The chemical problem at this site on the curli assembly protein CsgC, from Oceanospirillales, was its mixed character. Its strands and loops placed acids, bases and hydrophobic side chains close together, so a binder had to cover greasy patches without leaving nearby polar groups unsatisfied. The structures and binding effects described here were computed, so take them as informed estimates rather than measurements.

The target, possibly one domain of the protein: MLLMTVLASSAIADELVVKPASTFEQLIVSVAYQGRKIHKARIIVRSENGLTIAEGETTRDGIARLNINSGHTLNISVKTPDGQEDEQVYMHLYQ

The starting binder, a 125-residue nanobody: QVQLVESGGGSVQAGGSLRLSCAASGSTSSIIIMGWFRQAPGKEREGVAALLTSDGDTYYANSVKGRFTVSLDNAKNTVYLQMNSLKPEDTALYYCAALVWYRSSSGSYNKFDYWGQGTQVTVSA

Backbone model:
């Protein structure tokens, strides 16, 4: 069956991977592209109303840390230095 | 591609201590966050502590600050949870979890990629 070969070969290697995670007081955003952690990716976090509430860049580890001290539904925008972009909705759970 | 095995659970009296271990194997260099979670009967699973592997920064739930310490032994690929001054309210099934940078998973909540089986901690009055 050709289906398994197609599924294994294409989807993961070409994708910008943006992973937000909540660590109580902080939003951690991990950025990788084509198996590489991305340094200096620009992160903009907006509220539901479009208000920018935090900004940052990833370090050499591909990690950005943003202080978000209350529960929010967020729009997280990411742009890499090479022009890859992602935008996603994330619910930051503040415990 | 990451396997996590918890150990060190058990029964202690209030005021006692336990150290949980989480041995990681497989693609461990891909892990960006190691987390400890717990779930008591009839309650939702809650975060307890987390460690960011890039610089070793640690994060704690308010209910455990000052009593629990998370640490990492890179040589053994093992994360520890030192639990001191235990209370009956700490009784729960404790899980280790890992977030890796390569799994594509945009989630609306902390969706760690790999989970251990859990280890039971029981604290009697």
């Amino acid at each position: 069956m050709l289906l398994m070969t197609v599924l294994a070969s294409s989807a993961i290697a070409d994708e910008l991977v943006v992973k937000p995670a909540s660590t109580f007081e902080q939003l951690i955003v991990s950025v990788a592209y084509q198996g590489r952690k991305i340094h200096k990716a620009r992160i903009i976090v907006r509220s539901e109303n479009g208000l920018t509430i935090a900004e940052g860049e990833t370090t050499r580890d591909g990690i950005a840390r943003l202080n978000i001290n209350s529960g929010h539904t967020l729009n997280i925008s990411v742009k890499t230095p090479d022009g890859q972009e992602d935008e996603q909705v994330y619910m930051h759970l503040y415990q | 591609q990451v396997q996590l095995v918890e150990s060190g659970g058990g029964s202690v009296q209030a005021g006692g201590s336990l150290r949980l271990s989480c041995a990681a194997s497989g693609s461990t260099s891909s892990i960006i966050i190691m987390g400890w979670f717990r779930q008591a009967p009839g309650k939702e699973r809650e975060g307890v502590a987390a460690l960011l592997t890039s610089d070793g920064d640690t994060y704690y739930a308010n209910s455990v600050k000052g009593r629990f310490t998370v640490s990492l032994d890179n040589a053994k690929n093992t994360v520890y949870l030192q639990m001191n001054s235990l209370k009956p309210e700490d009784t729960a099934l404790y899980y280790c979890a890992a977030l890796v940078w390569y799994r594509s998973s945009s989630g609306s909540y902390n969706k760690f990629d790999y989970w251990g089986q859990g280890t039971q901690v029981t604290v009697s009055a």

Numbering runs sequentially along each chain, not by an antibody scheme. In the starting model, the binder's CDR3 reached target K19 and the segment from Y90 to L93, while CDR2 faced target T23, F24, D61 and R65. Each mutant was compared with the running best, initially the starting design.

W101I, in CDR3, was predicted to impair binding severely. The tryptophan had lain against target A32, G35 and K37, and the isoleucine mutant had no reliable pose. Alanine and glycine leave a flat surface that a broad ring can cover, probably better than a short, branched side chain can.

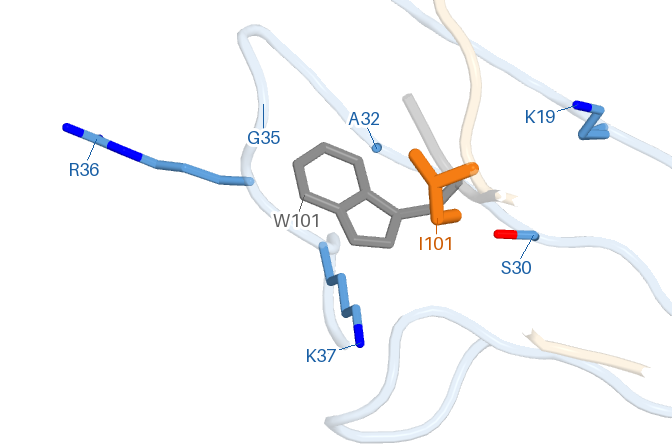
W101I near target A32, G35 and K37, with the old side chain in gray, the new one in orange and target residues in blue. Here and below, any dashes link polar atoms that lie close in one sampled model; a bond that most other predictions lack is treated as absent in the text.

N110Y, also in CDR3, was predicted to impair binding heavily. The asparagine had rested on target S22, hydrogen-bonding to its backbone and to target Y90. The mutant could not be placed with confidence, but a tyrosine was plausibly too large for a spot suited to a compact amide.

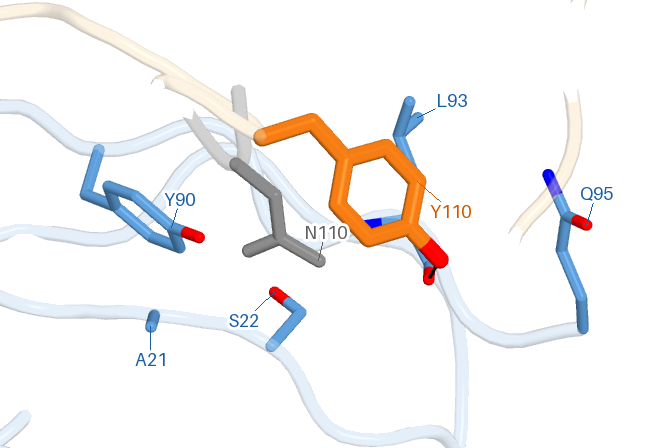
N110Y with target S22, Y90 and L93.

For S54R, in CDR2, the prediction was greatly impaired binding. The serine had touched and hydrogen-bonded to target D61, and no dependable pose emerged with arginine. An acid nearby might seem to invite a positive charge, but arginine needs far more room, and target R65 was also close.

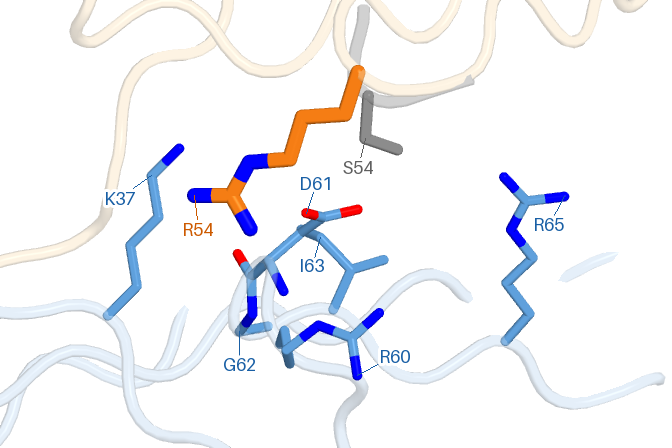
S54R laid onto the earlier design's pose, near target D61, I63 and R65.

S54T was predicted to impair binding too, though less drastically. Threonine kept a hydroxyl that could in principle reach target D61, yet its pose was also uncertain. Since one extra methyl group was enough to hurt, I would infer that this position had little spare room.

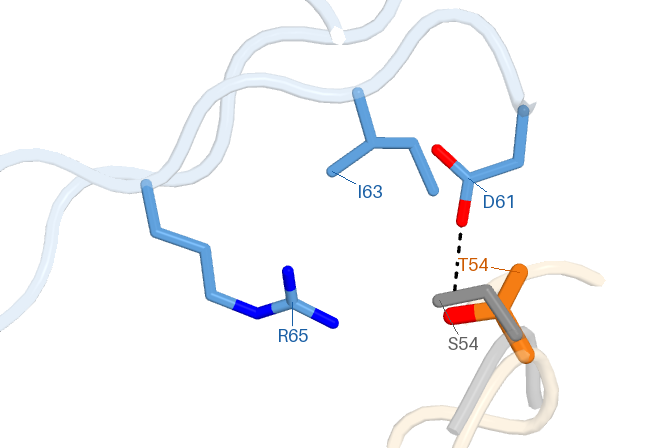
S54T beside target D61, I63 and R65.

V100Q, in CDR3, was predicted to impair binding sharply. The valine had hydrogen-bonded to target K19 through its backbone, which glutamine could also offer, so that contact does not explain the result. The mutant gave no trustworthy pose; perhaps the branched, hydrophobic valine had helped shape the loop.

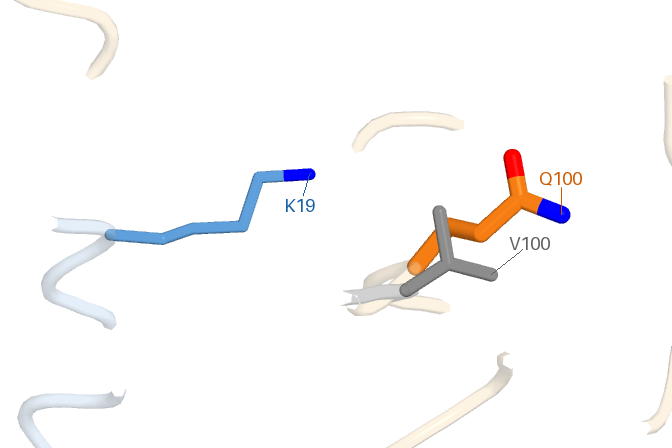
V100Q next to target K19.

With L99K, one residue earlier, binding was predicted to be badly impaired. The leucine had packed against target K19, whose long hydrocarbon stem makes a reasonable hydrophobic partner. The mutant's placement was unresolved, but setting one lysine against another probably replaced that packing with repulsion.

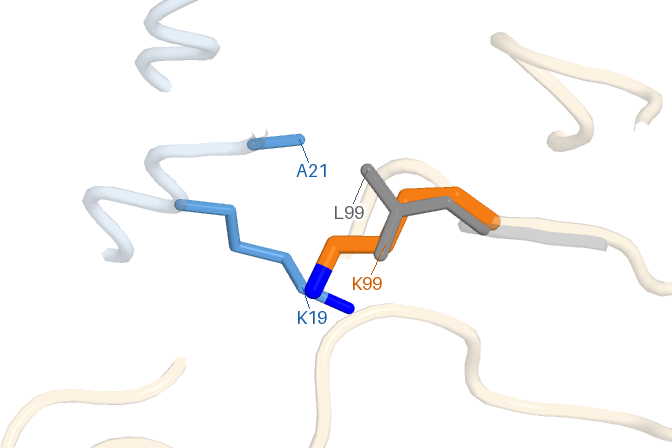
L99K laid onto the earlier design's pose, with target K19 and A21.

S104R, in CDR3, was predicted to improve binding, and became the running best. The serine's hydrogen bond to target E15 gave way to one from arginine to the backbone of target L16. Binder Y109 gained contact with target S22, while N110 lost its hold there and S108 lost its backbone pairing with target M91. That mixed exchange does not clearly explain the gain, though a long cation may have suited the acidic surroundings.

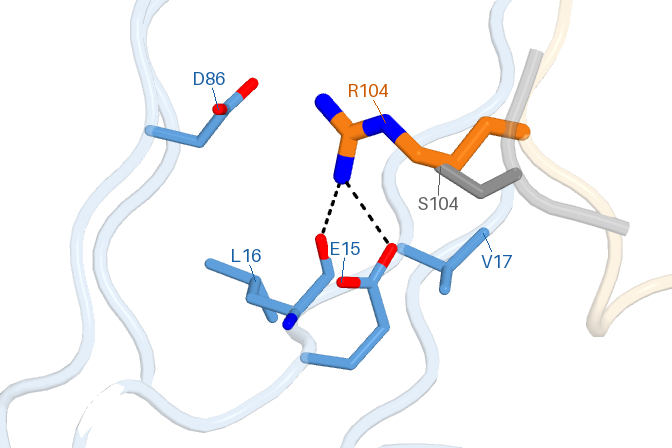
S104R with target E15, L16, V17 and D86.

S108W, further along CDR3, was predicted to impair binding. The serine had only grazed target Y90 and L93, whereas tryptophan packed on M91, and binder Y109 gained a backbone pairing with that methionine. However, binder Y59 lost contact with target Q26, and Y109 with target S22. Accommodating the ring may have cost more than its packing returned.

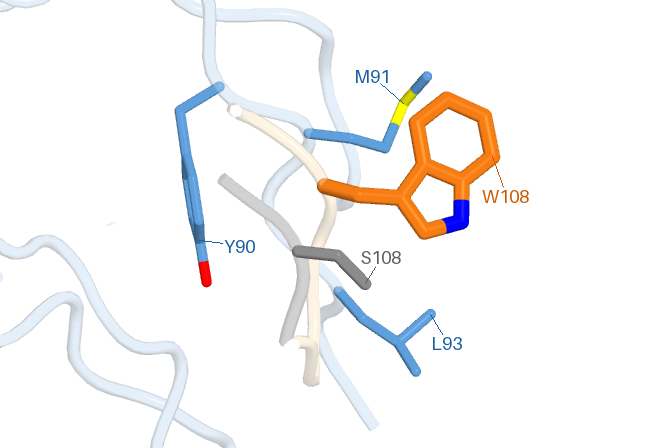
S108W against target Y90, M91 and L93.

Y109R was predicted to leave binding essentially unchanged, and was not kept. The CDR3 tyrosine had packed on target S22 and L93, while arginine merely brushed Y90, M91 and L93. Binder N110 recovered its contacts with target S22, and R104 lost its bond to target L16. These changes may have roughly cancelled.

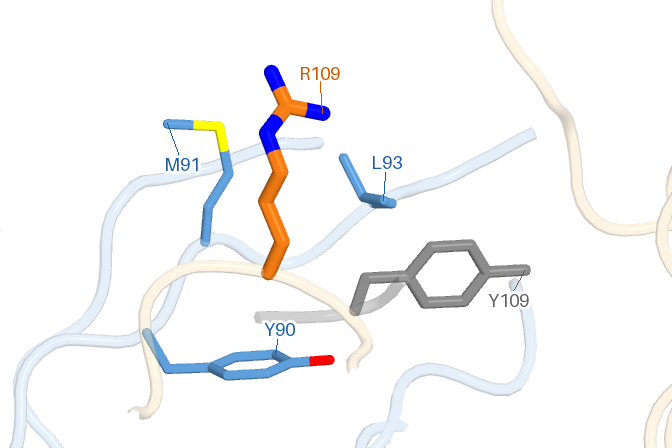
Y109R near target Y90, M91 and L93, with the old binder laid onto the new pose.

Y102L was predicted to impair binding substantially. This CDR3 tyrosine had scarcely touched target V17, yet the leucine mutant had no convincing pose. Target contacts do not account for that, and the ring may instead have supported the loop's own structure.

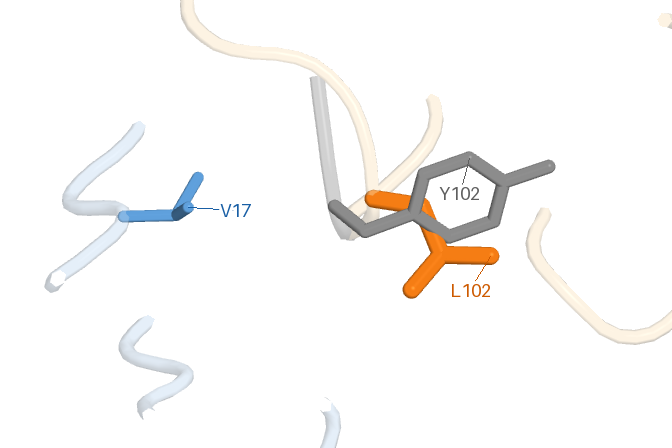
Y102L near target V17.

A50L, at the start of CDR2, was predicted to improve binding greatly, and joined S104R in the running best. Alanine had hardly reached target T23, but leucine packed on target F24, probably filling a gap beside the aromatic ring. Elsewhere, binder I32 met target K19, framework K65 formed a salt bridge with target E25, and S105 hydrogen-bonded to target Q88. Binder I33, Y59 and R104 lost contacts with target I28, Q26 and L16, respectively, so the gain may also reflect a wider adjustment.

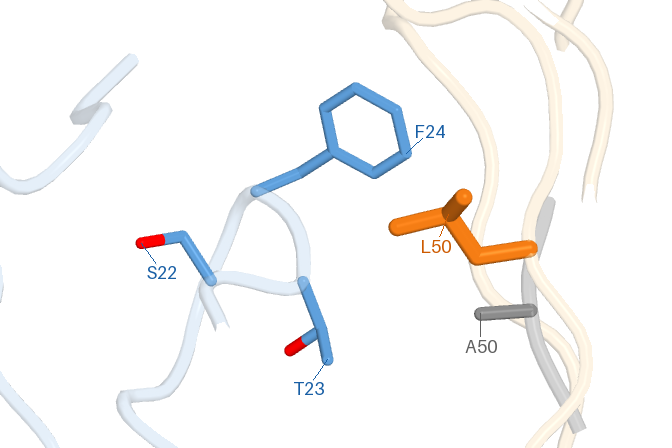
A50L with target S22, T23 and F24.

W101I, repeated on this new background, was again predicted to impair binding severely. Isoleucine kept contact with target A32 but not G35, and the pose shifted. Binder G107 and Y109 lost their backbone pairing with target M91, S105 lost target Q88, and binder D55 came close to the like-charged target D61. The tryptophan therefore seemed to help position the whole binder.

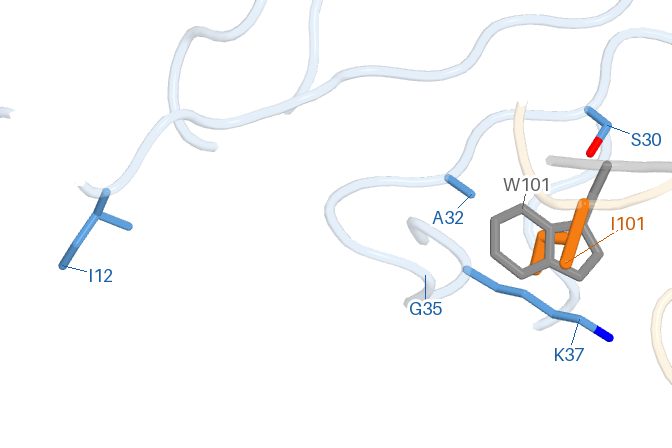
W101I on the updated binder, with target S30, A32, G35 and K37.

D57N, in CDR2, was predicted to improve binding, and was carried forward in the running best. The aspartate had formed a salt bridge with target R65, whereas asparagine made no persistent target contact. Binder S54 gained a hydrogen bond to R65, I33 regained target I28, and Y59 moved from target F24 to E25. With binder D55 already paired to R65, a second acid may have been redundant and costly to desolvate.

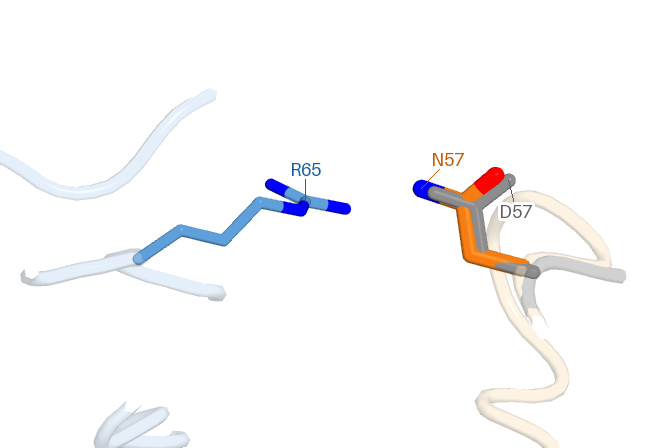
D57N beside target R65.

Y59N, also in CDR2, was predicted to impair binding markedly. The tyrosine had spanned target T23 and E25, while asparagine reached only T23, though it added a hydrogen bond there. Binder S54 lost its bonds to target D61 and R65, and Y109 its backbone bond to target Y90. The ring's breadth apparently mattered more than one new polar contact.

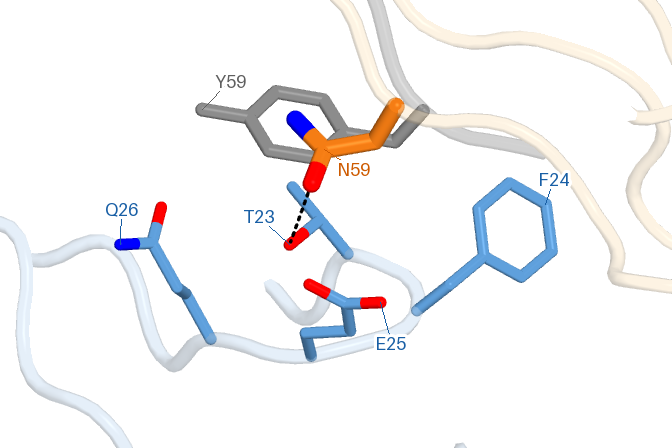
Y59N with target T23, F24, E25 and Q26.

For R104D, the model predicted strongly impaired binding. In the running best, the arginine had come to form a salt bridge with target E15; aspartate found no stable partner. The pose moved, and despite some new packing, binder L50 lost target F24, I32 lost target K19 and Y59 lost target E25. A short acid was presumably repelled where serine was tolerated and arginine favored.

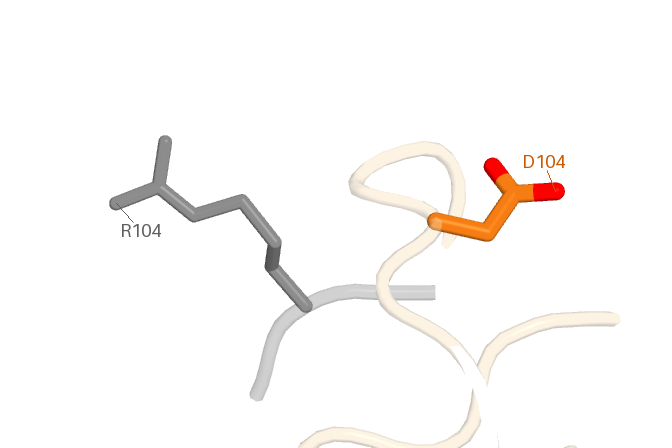
R104D, with the old binder laid onto the new pose and no target residue close enough to be drawn.

V100E was predicted to impair binding by a wide margin. The backbone hydrogen bond to target K19 survived, but glutamate formed no salt bridge with that lysine. Some packing was gained, while binder I32, Y59 and S105 lost target K19, E25 and Q88, respectively. As with glutamine, a longer polar side chain seemed a poor substitute for valine in shaping CDR3.

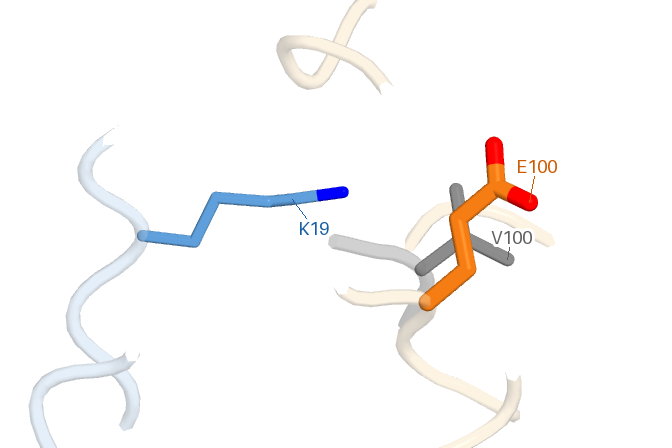
V100E next to target K19.

R103T, in CDR3, was predicted to make no appreciable difference to binding, so arginine stayed. Both residues hydrogen-bonded to target K19 through the backbone, and threonine added a side-chain bond without evident benefit. The main chain probably did the useful work here.

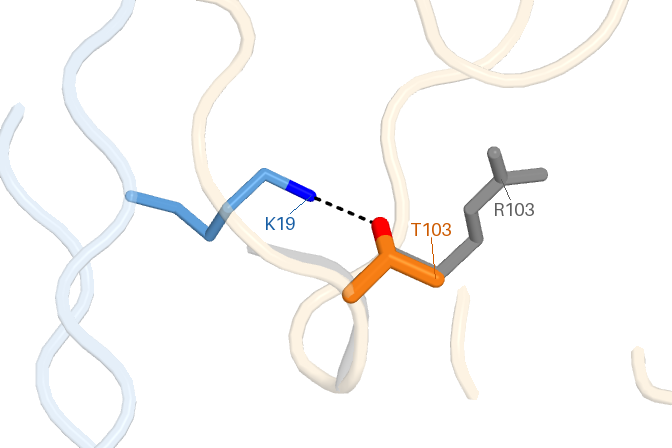
R103T beside target K19.

The overall best design carried A50L/D57N/S104R. It was predicted to bind far better than the starting nanobody, with a confidently modelled interface.

Its sequence: QVQLVESGGGSVQAGGSLRLSCAASGSTSSIIIMGWFRQAPGKEREGVALLLTSDGNTYYANSVKGRFTVSLDNAKNTVYLQMNSLKPEDTALYYCAALVWYRRSSGSYNKFDYWGQGTQVTVSA

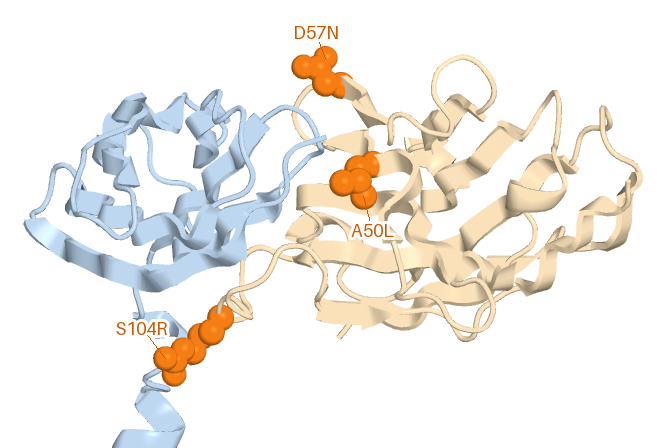
The whole final complex, with the target in pale blue, the binder in pale orange and the side chains that differ from the start as orange spheres.

For this target, the predictions favored surrounding target K19 with hydrophobic packing from binder I32 and L99, backbone hydrogen bonds from positions 100 and 103, and a salt bridge from D113. They favored a broad ring at binder 101 over target A32 and G35, leucine at 50 against target F24, and tyrosine at 59 across target T23 and E25. Near target D61 and R65, the preferred binder arrangement was a small serine at 54, an acid at 55 and a neutral amide at 57. Arginine at binder 104 suited target E15, and binder G107 and Y109 paired with the backbone of target M91.

The predictions argued against extra bulk at binder 54, 108 and 110, a positive charge at 99, an acid at 104, long polar side chains at 100, and smaller replacements for the rings at 59, 101 and 102. Positions 103 and 109 each tolerated the one swap tried, so their side chains looked the most negotiable.